Redesigning a minibinder, change by change

The target is a polymorphic outer membrane protein repeat-containing protein from Bacteroidota.

Target sequence: MNGTLKLFLKRIINHVNHFRFRNKVTTQGSVDFGYTSRILLCNGSKKQDIILKHRSRMYASLVSKFGGKIIFEENVKIGYGSVIACTTSITIGKGTAIAHNVTIIDNNNHPTHPEDRKLMYNSPWDSPLRNWNYSKSAPISIGENVWVGTGSRIHKGVTIGDNSIIAANAMVTKNVPANSIVAGNPAKVVKENIQNEPRLIMDNE

Starting binder sequence: MSITFEEFIDTEEFRELLDNTLEDFKNADDNSPAAREARREEFRRKAEEYAAKGDPKSQAFMIFADAIDDGFDS

Every structure and binding outcome here is predicted by computation, not measured.

What happens with D69→P and S74→D? Both residues sit in the binder's C-terminal loop, and neither has a steady hold on the target.

Result: Predicted affinity increases, and this variant becomes the template. P69 rests against target T4, L7 and F8, while D74 touches and hydrogen-bonds to target T4. Proline's nonpolar ring probably suits that greasy patch better than a charged aspartate, though either change could supply the gain.

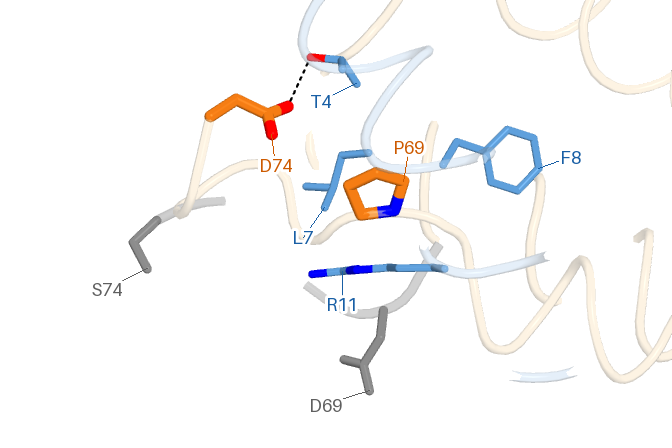
D69→P and S74→D near target T4, L7, F8 and R11, with the old binder laid onto the new pose, old side chains gray, new ones orange and target residues blue. These views use one predicted model apiece and draw its polar contacts as dashes; only those that persist from model to model count as bonds in the text.

Do added hydroxyls matter, as in F14→Y, F25→Y and A67→S? In binder helix 2, F14 grazes target V16 and F25 covers target T4, L5 and F8. In helix 4, A67 lies against target F8, R11 and I12.

Result: The calculation favors the trio, and all three join the template. S67 keeps alanine's contacts and adds hydrogen bonds to target H15 and the backbone of target I12. Y25 keeps the same partners, Y14 stays peripheral, and binder F43 regains a contact with target F8 that the previous variant lost. Serine's new bonds are a plausible cause, but it is not tested alone.

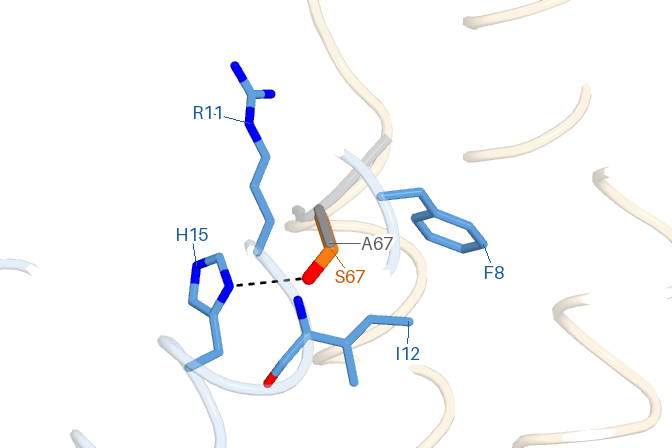
A67→S among target F8, R11, I12 and H15.

How does the template respond to E6→D, D10→S and I68→W? In helix 1, E6 touches target F19 and forms a salt bridge with target R22, while D10 pairs with target R20. Loop residue I68 contacts target F8, and its backbone hydrogen-bonds to target R11.

Result: Predicted affinity decreases sharply, with no reliable binding pose, so the template stands. Tryptophan may be too bulky beside target F8, and serine cannot replace the charge of D10.

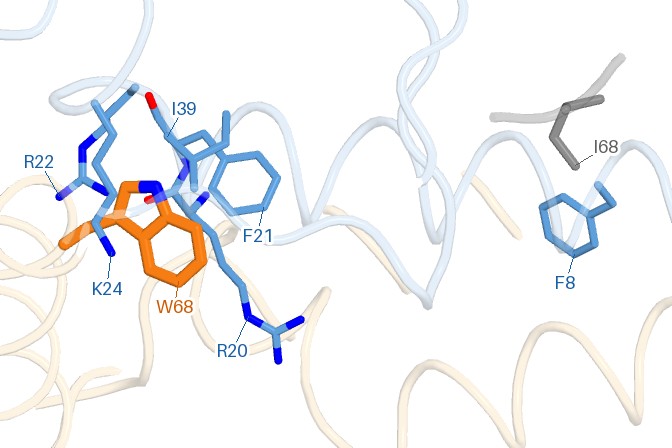
I68→W laid onto the template's pose, with target residues including F8, R20 and R22.

What about E6→L, I9→L and I68→M? Binder E6 pairs with target R22, its helix 1 neighbor I9 lies against target V16 and R20, and I68 meets target F8.

Result: Predicted affinity is about the same, and the template is kept. L6 gives up the salt bridge and leans on target F19 and R20, while L9 keeps isoleucine's partners. M68 still reaches target F8 but loses the backbone bond, and binder F43 and Q59 lose their contacts. The salt bridge at position 6 thus looks replaceable.

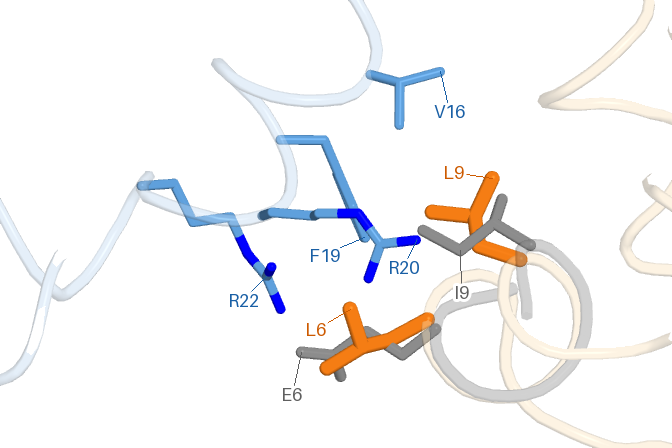
I9→L and E6→L beside target V16, F19, R20 and R22.

What do L22→E and D70→W do? L22, in helix 2, nestles among target L5, F8 and L9, whereas loop residue D70 only brushes target R11.

Result: The pair is computed to be strongly unfavorable and is dropped. No dependable pose emerges. The likeliest explanation is the cost of burying glutamate's charge among hydrophobic side chains, although the tryptophan may contribute.

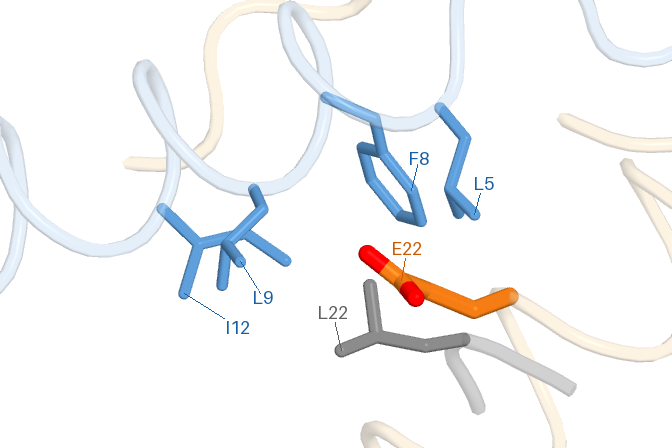
L22→E laid onto the template's pose, near target L5, F8, L9 and I12.

What follows from Y25→R and S67→T? The Y25 ring spans target T4, L5 and F8, and S67 hydrogen-bonds to target I12 and H15.

Result: This variant is heavily disfavored by the calculation, which cannot place it with confidence. Arginine puts a charge where a ring covered nonpolar surface, and threonine's extra methyl may crowd a site that accommodates alanine or serine. Neither change is kept.

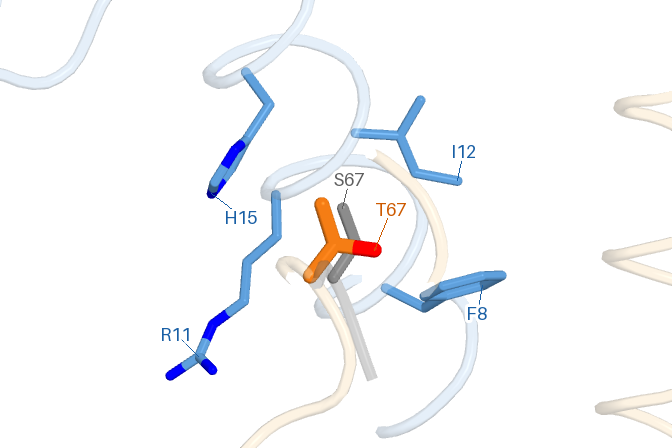
S67→T with target F8, R11, I12 and H15.

How do Y25→F, D29→T and F72→H fare? Y25 lies over target T4, L5 and F8, while loop residues D29 and F72 make no lasting target contact in the template.

Result: The calculation is essentially indifferent, so the template stays. F25 covers the same target residues, T29 and H72 remain uninvolved, and binder F43 slips off target F8. This suggests that the ring at position 25 matters more than its hydroxyl.

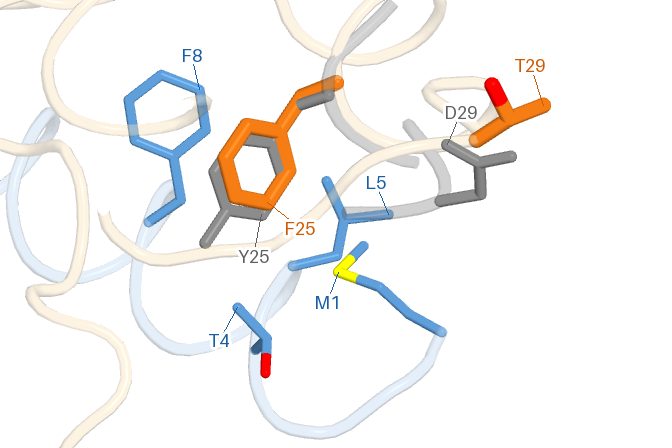
Y25→F and D29→T with target M1, T4, L5 and F8.

What if two charges are removed by E6→Q and K26→T? Binder E6 meets target F19 and R22, and K26, in helix 2, rests on target L5.

Result: There is a large decrease in predicted affinity, and the variant is set aside. Yet Q6 still touches target F19 and hydrogen-bonds to target R22, T26 still meets target L5, and binder S67 gains a backbone hydrogen bond to target R11. These contacts do not explain the loss.

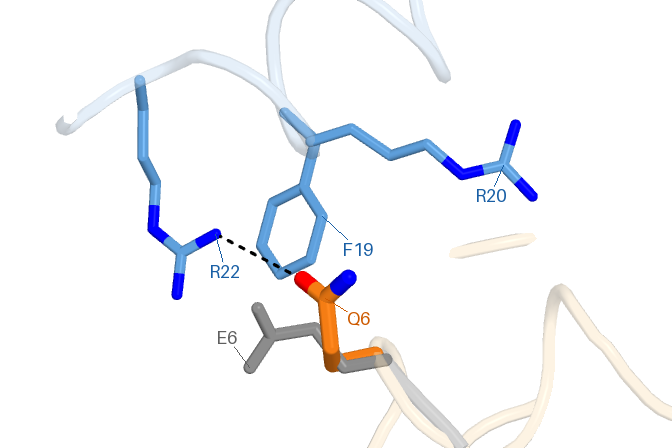
E6→Q beside target F19, R20 and R22.

What comes of T21→A, I68→L and P69→E? T21 in helix 2 and the loop residues I68 and P69 all touch target F8, and P69 also meets target L7.

Result: Predicted affinity falls steeply, the pose becomes uncertain, and the template is retained. All three changes disturb the surroundings of target F8. Glutamate is a reasonable suspect, since it frees the backbone and returns a negative charge to position 69.

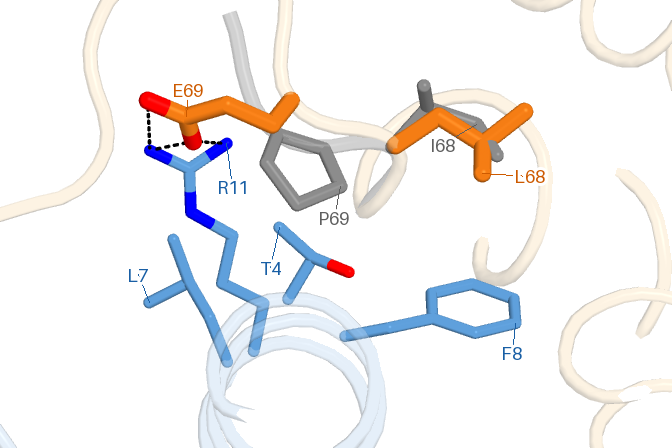
P69→E and I68→L near target T4, L7, F8 and R11.

Do E6→S, F43→Y and I68→V shift the balance? Binder E6 engages target F19 and R22, while F43, in helix 3, and I68 both contact target F8.

Result: The combination is computed to be roughly neutral and is not adopted. Y43 and V68 both keep hold of target F8, and V68 preserves the backbone bond to target R11. S6 hardly reaches the target, again suggesting that the salt bridge there is dispensable.

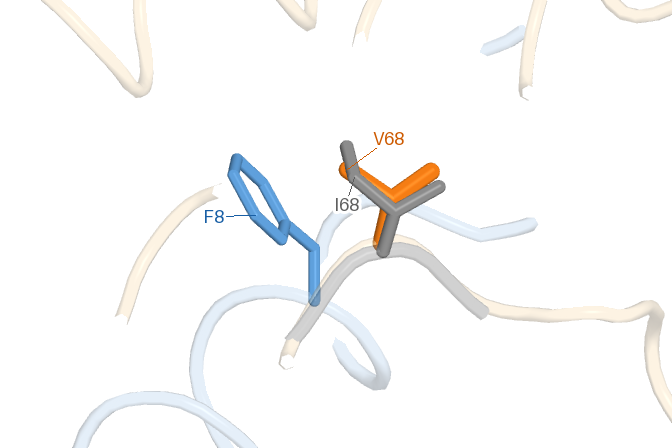
I68→V next to target F8.

What is the effect of L22→Q, S67→P and I68→S? All three original residues touch target F8. L22 also meets target L5 and L9, and S67 bonds to target I12 and H15.

Result: The calculation strongly disfavors the set and finds no trustworthy pose, so it is discarded. Polar side chains at 22 and 68 probably cover target F8 poorly, while proline removes serine's hydroxyl and may distort helix 4.

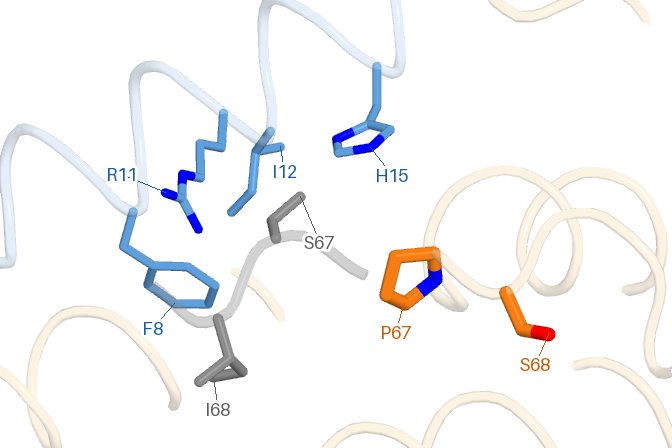
S67→P and I68→S laid onto the template's pose, with target F8, R11, I12 and H15.

What happens when E6→D and P69→A trim two side chains? Binder E6 contacts target F19 and R22, and P69 sits against target L7 and F8.

Result: Predicted affinity decreases greatly, leaving the template in place. D6 keeps both the packing and the salt bridge, but A69 reaches only target L7. Losing proline's stiffness and its contact with target F8 seems the likelier cause, though the shorter acid cannot be cleared.

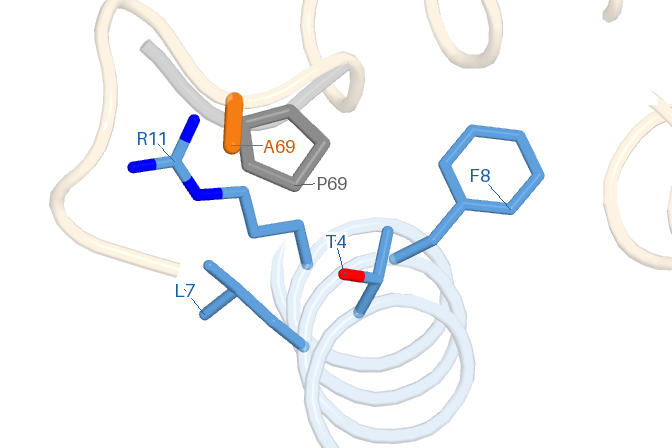
P69→A near target T4, L7, F8 and R11.

How do E6→R and I63→L play out? Binder E6 pairs with target R22, and I63, in helix 4, fits against target I12, H15 and V16.

Result: Together they are computed to be highly unfavorable, and neither is carried forward. R6 still touches target F19 but brings its positive charge close to target R20. L63 loses target I12, and binder Q59 loses target F19. Repulsion and looser packing could both contribute.

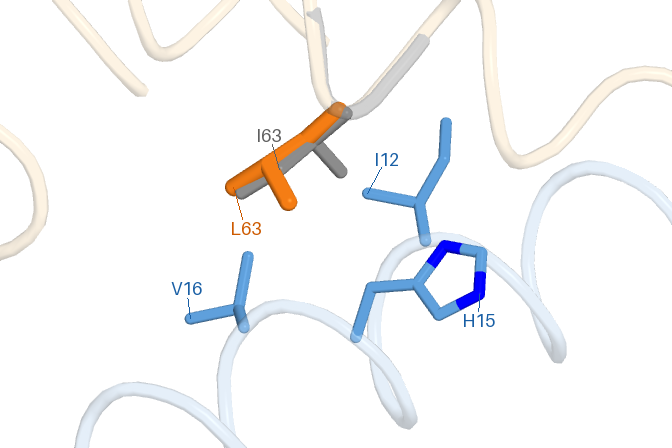
I63→L with target I12, H15 and V16.

What about E6→I, F43→L and F64→V? Binder E6 lies by target F19 and R22, F43 touches target F8, and F64, in helix 4, touches target I12.

Result: A steep drop in predicted affinity rules the variant out, and its placement is unreliable. Since leucine and serine are tolerated at position 6 in other variants, suspicion falls on the lost rings, which may support the binder's fold as well as its interface.

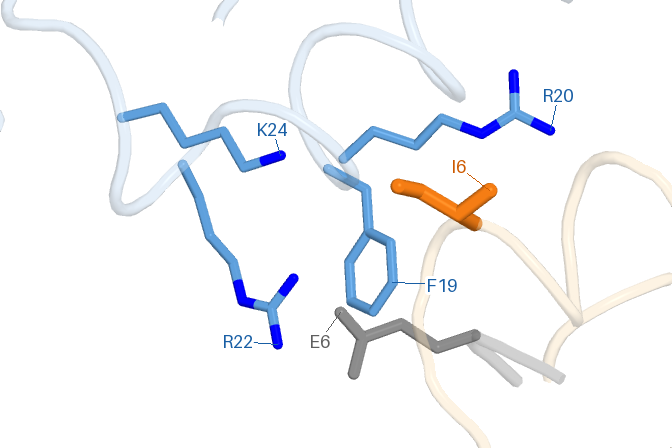
E6→I laid onto the template's pose, near target F19, R20, R22 and K24.

Where do F5→I, Q59→E and I68→Q lead? F5 in helix 1 and Q59 in helix 4 both rest on target F19, while I68 rests on target F8.

Result: The variant is strongly disfavored by the calculation, has no convincing pose and is not kept. A smaller side chain and a new charge may weaken the packing around target F19, and glutamine is probably too polar a partner for target F8.

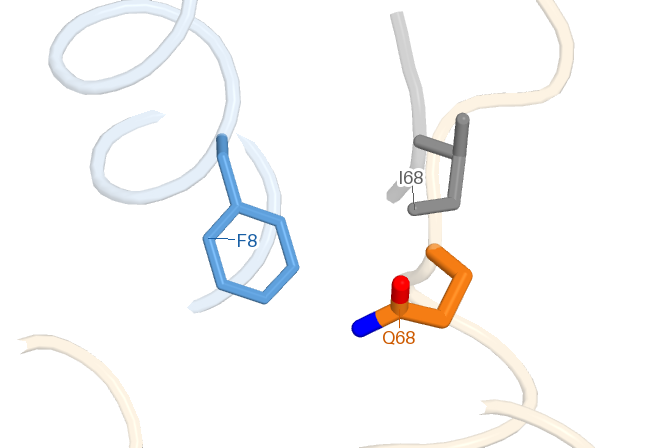
I68→Q next to target F8.

How does helix 2 take T21→N, L22→F and K26→R? T21 touches target F8, L22 fits among target L5, F8 and L9, and K26 lies along target L5.

Result: Predicted affinity is far lower, with no well-defined pose, and the template is unchanged. Phenylalanine is hydrophobic but may be too large for leucine's place, although its effect cannot be separated from the other changes.

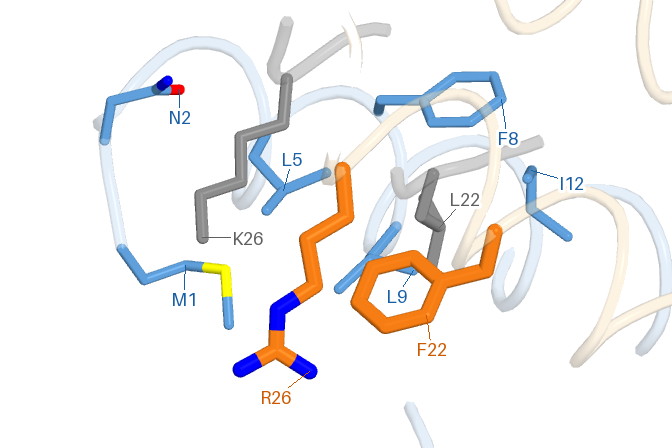
L22→F and K26→R with target residues including L5, F8, L9 and I12.

The best design overall is the second variant, which carries F14→Y, F25→Y, A67→S, D69→P and S74→D. Its predicted affinity is far above that of the starting binder, and its interface is modelled with confidence, although D74 no longer holds target T4 steadily.

Final binder sequence: MSITFEEFIDTEEYRELLDNTLEDYKNADDNSPAAREARREEFRRKAEEYAAKGDPKSQAFMIFADSIPDGFDD

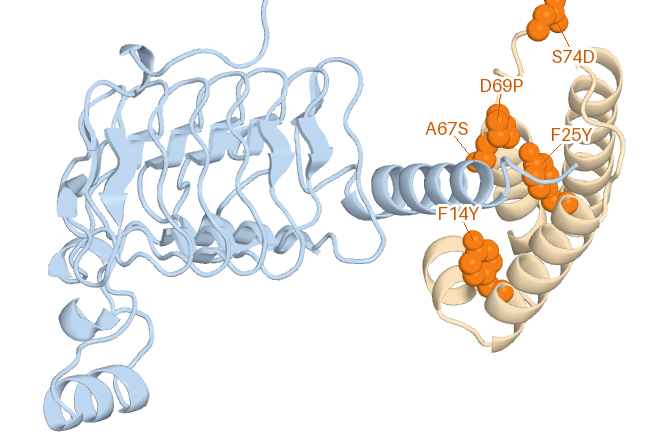
The whole final complex, with the target pale blue, the binder pale orange and the side chains that differ from the start as orange spheres.

The predictions favor a binder that wraps the hydrophobic helical face formed by target L5, F8, L9, I12, V16 and F19. Target F8 is the hub, surrounded by binder positions 21, 22, 25, 43 and 67 to 69. The favored designs have leucine at 22, aromatic rings at 25 and 43, a small hydrogen-bonding serine at 67 and proline at 69. Position 68 accepts isoleucine, valine or methionine. Further along, binder I63 and F64 cover target I12, binder F5 and Q59 meet target F19, and binder D10 offers an acid to target R20. Position 6 can apparently do without its salt bridge.

The calculation disfavors variants that bring charged, more polar or bulkier residues to binder positions 22 and 68, remove interface rings, replace P69 or K26, or set a positive charge beside target R20. Because every variant combines changes, these preferences are inferences from the overall pattern.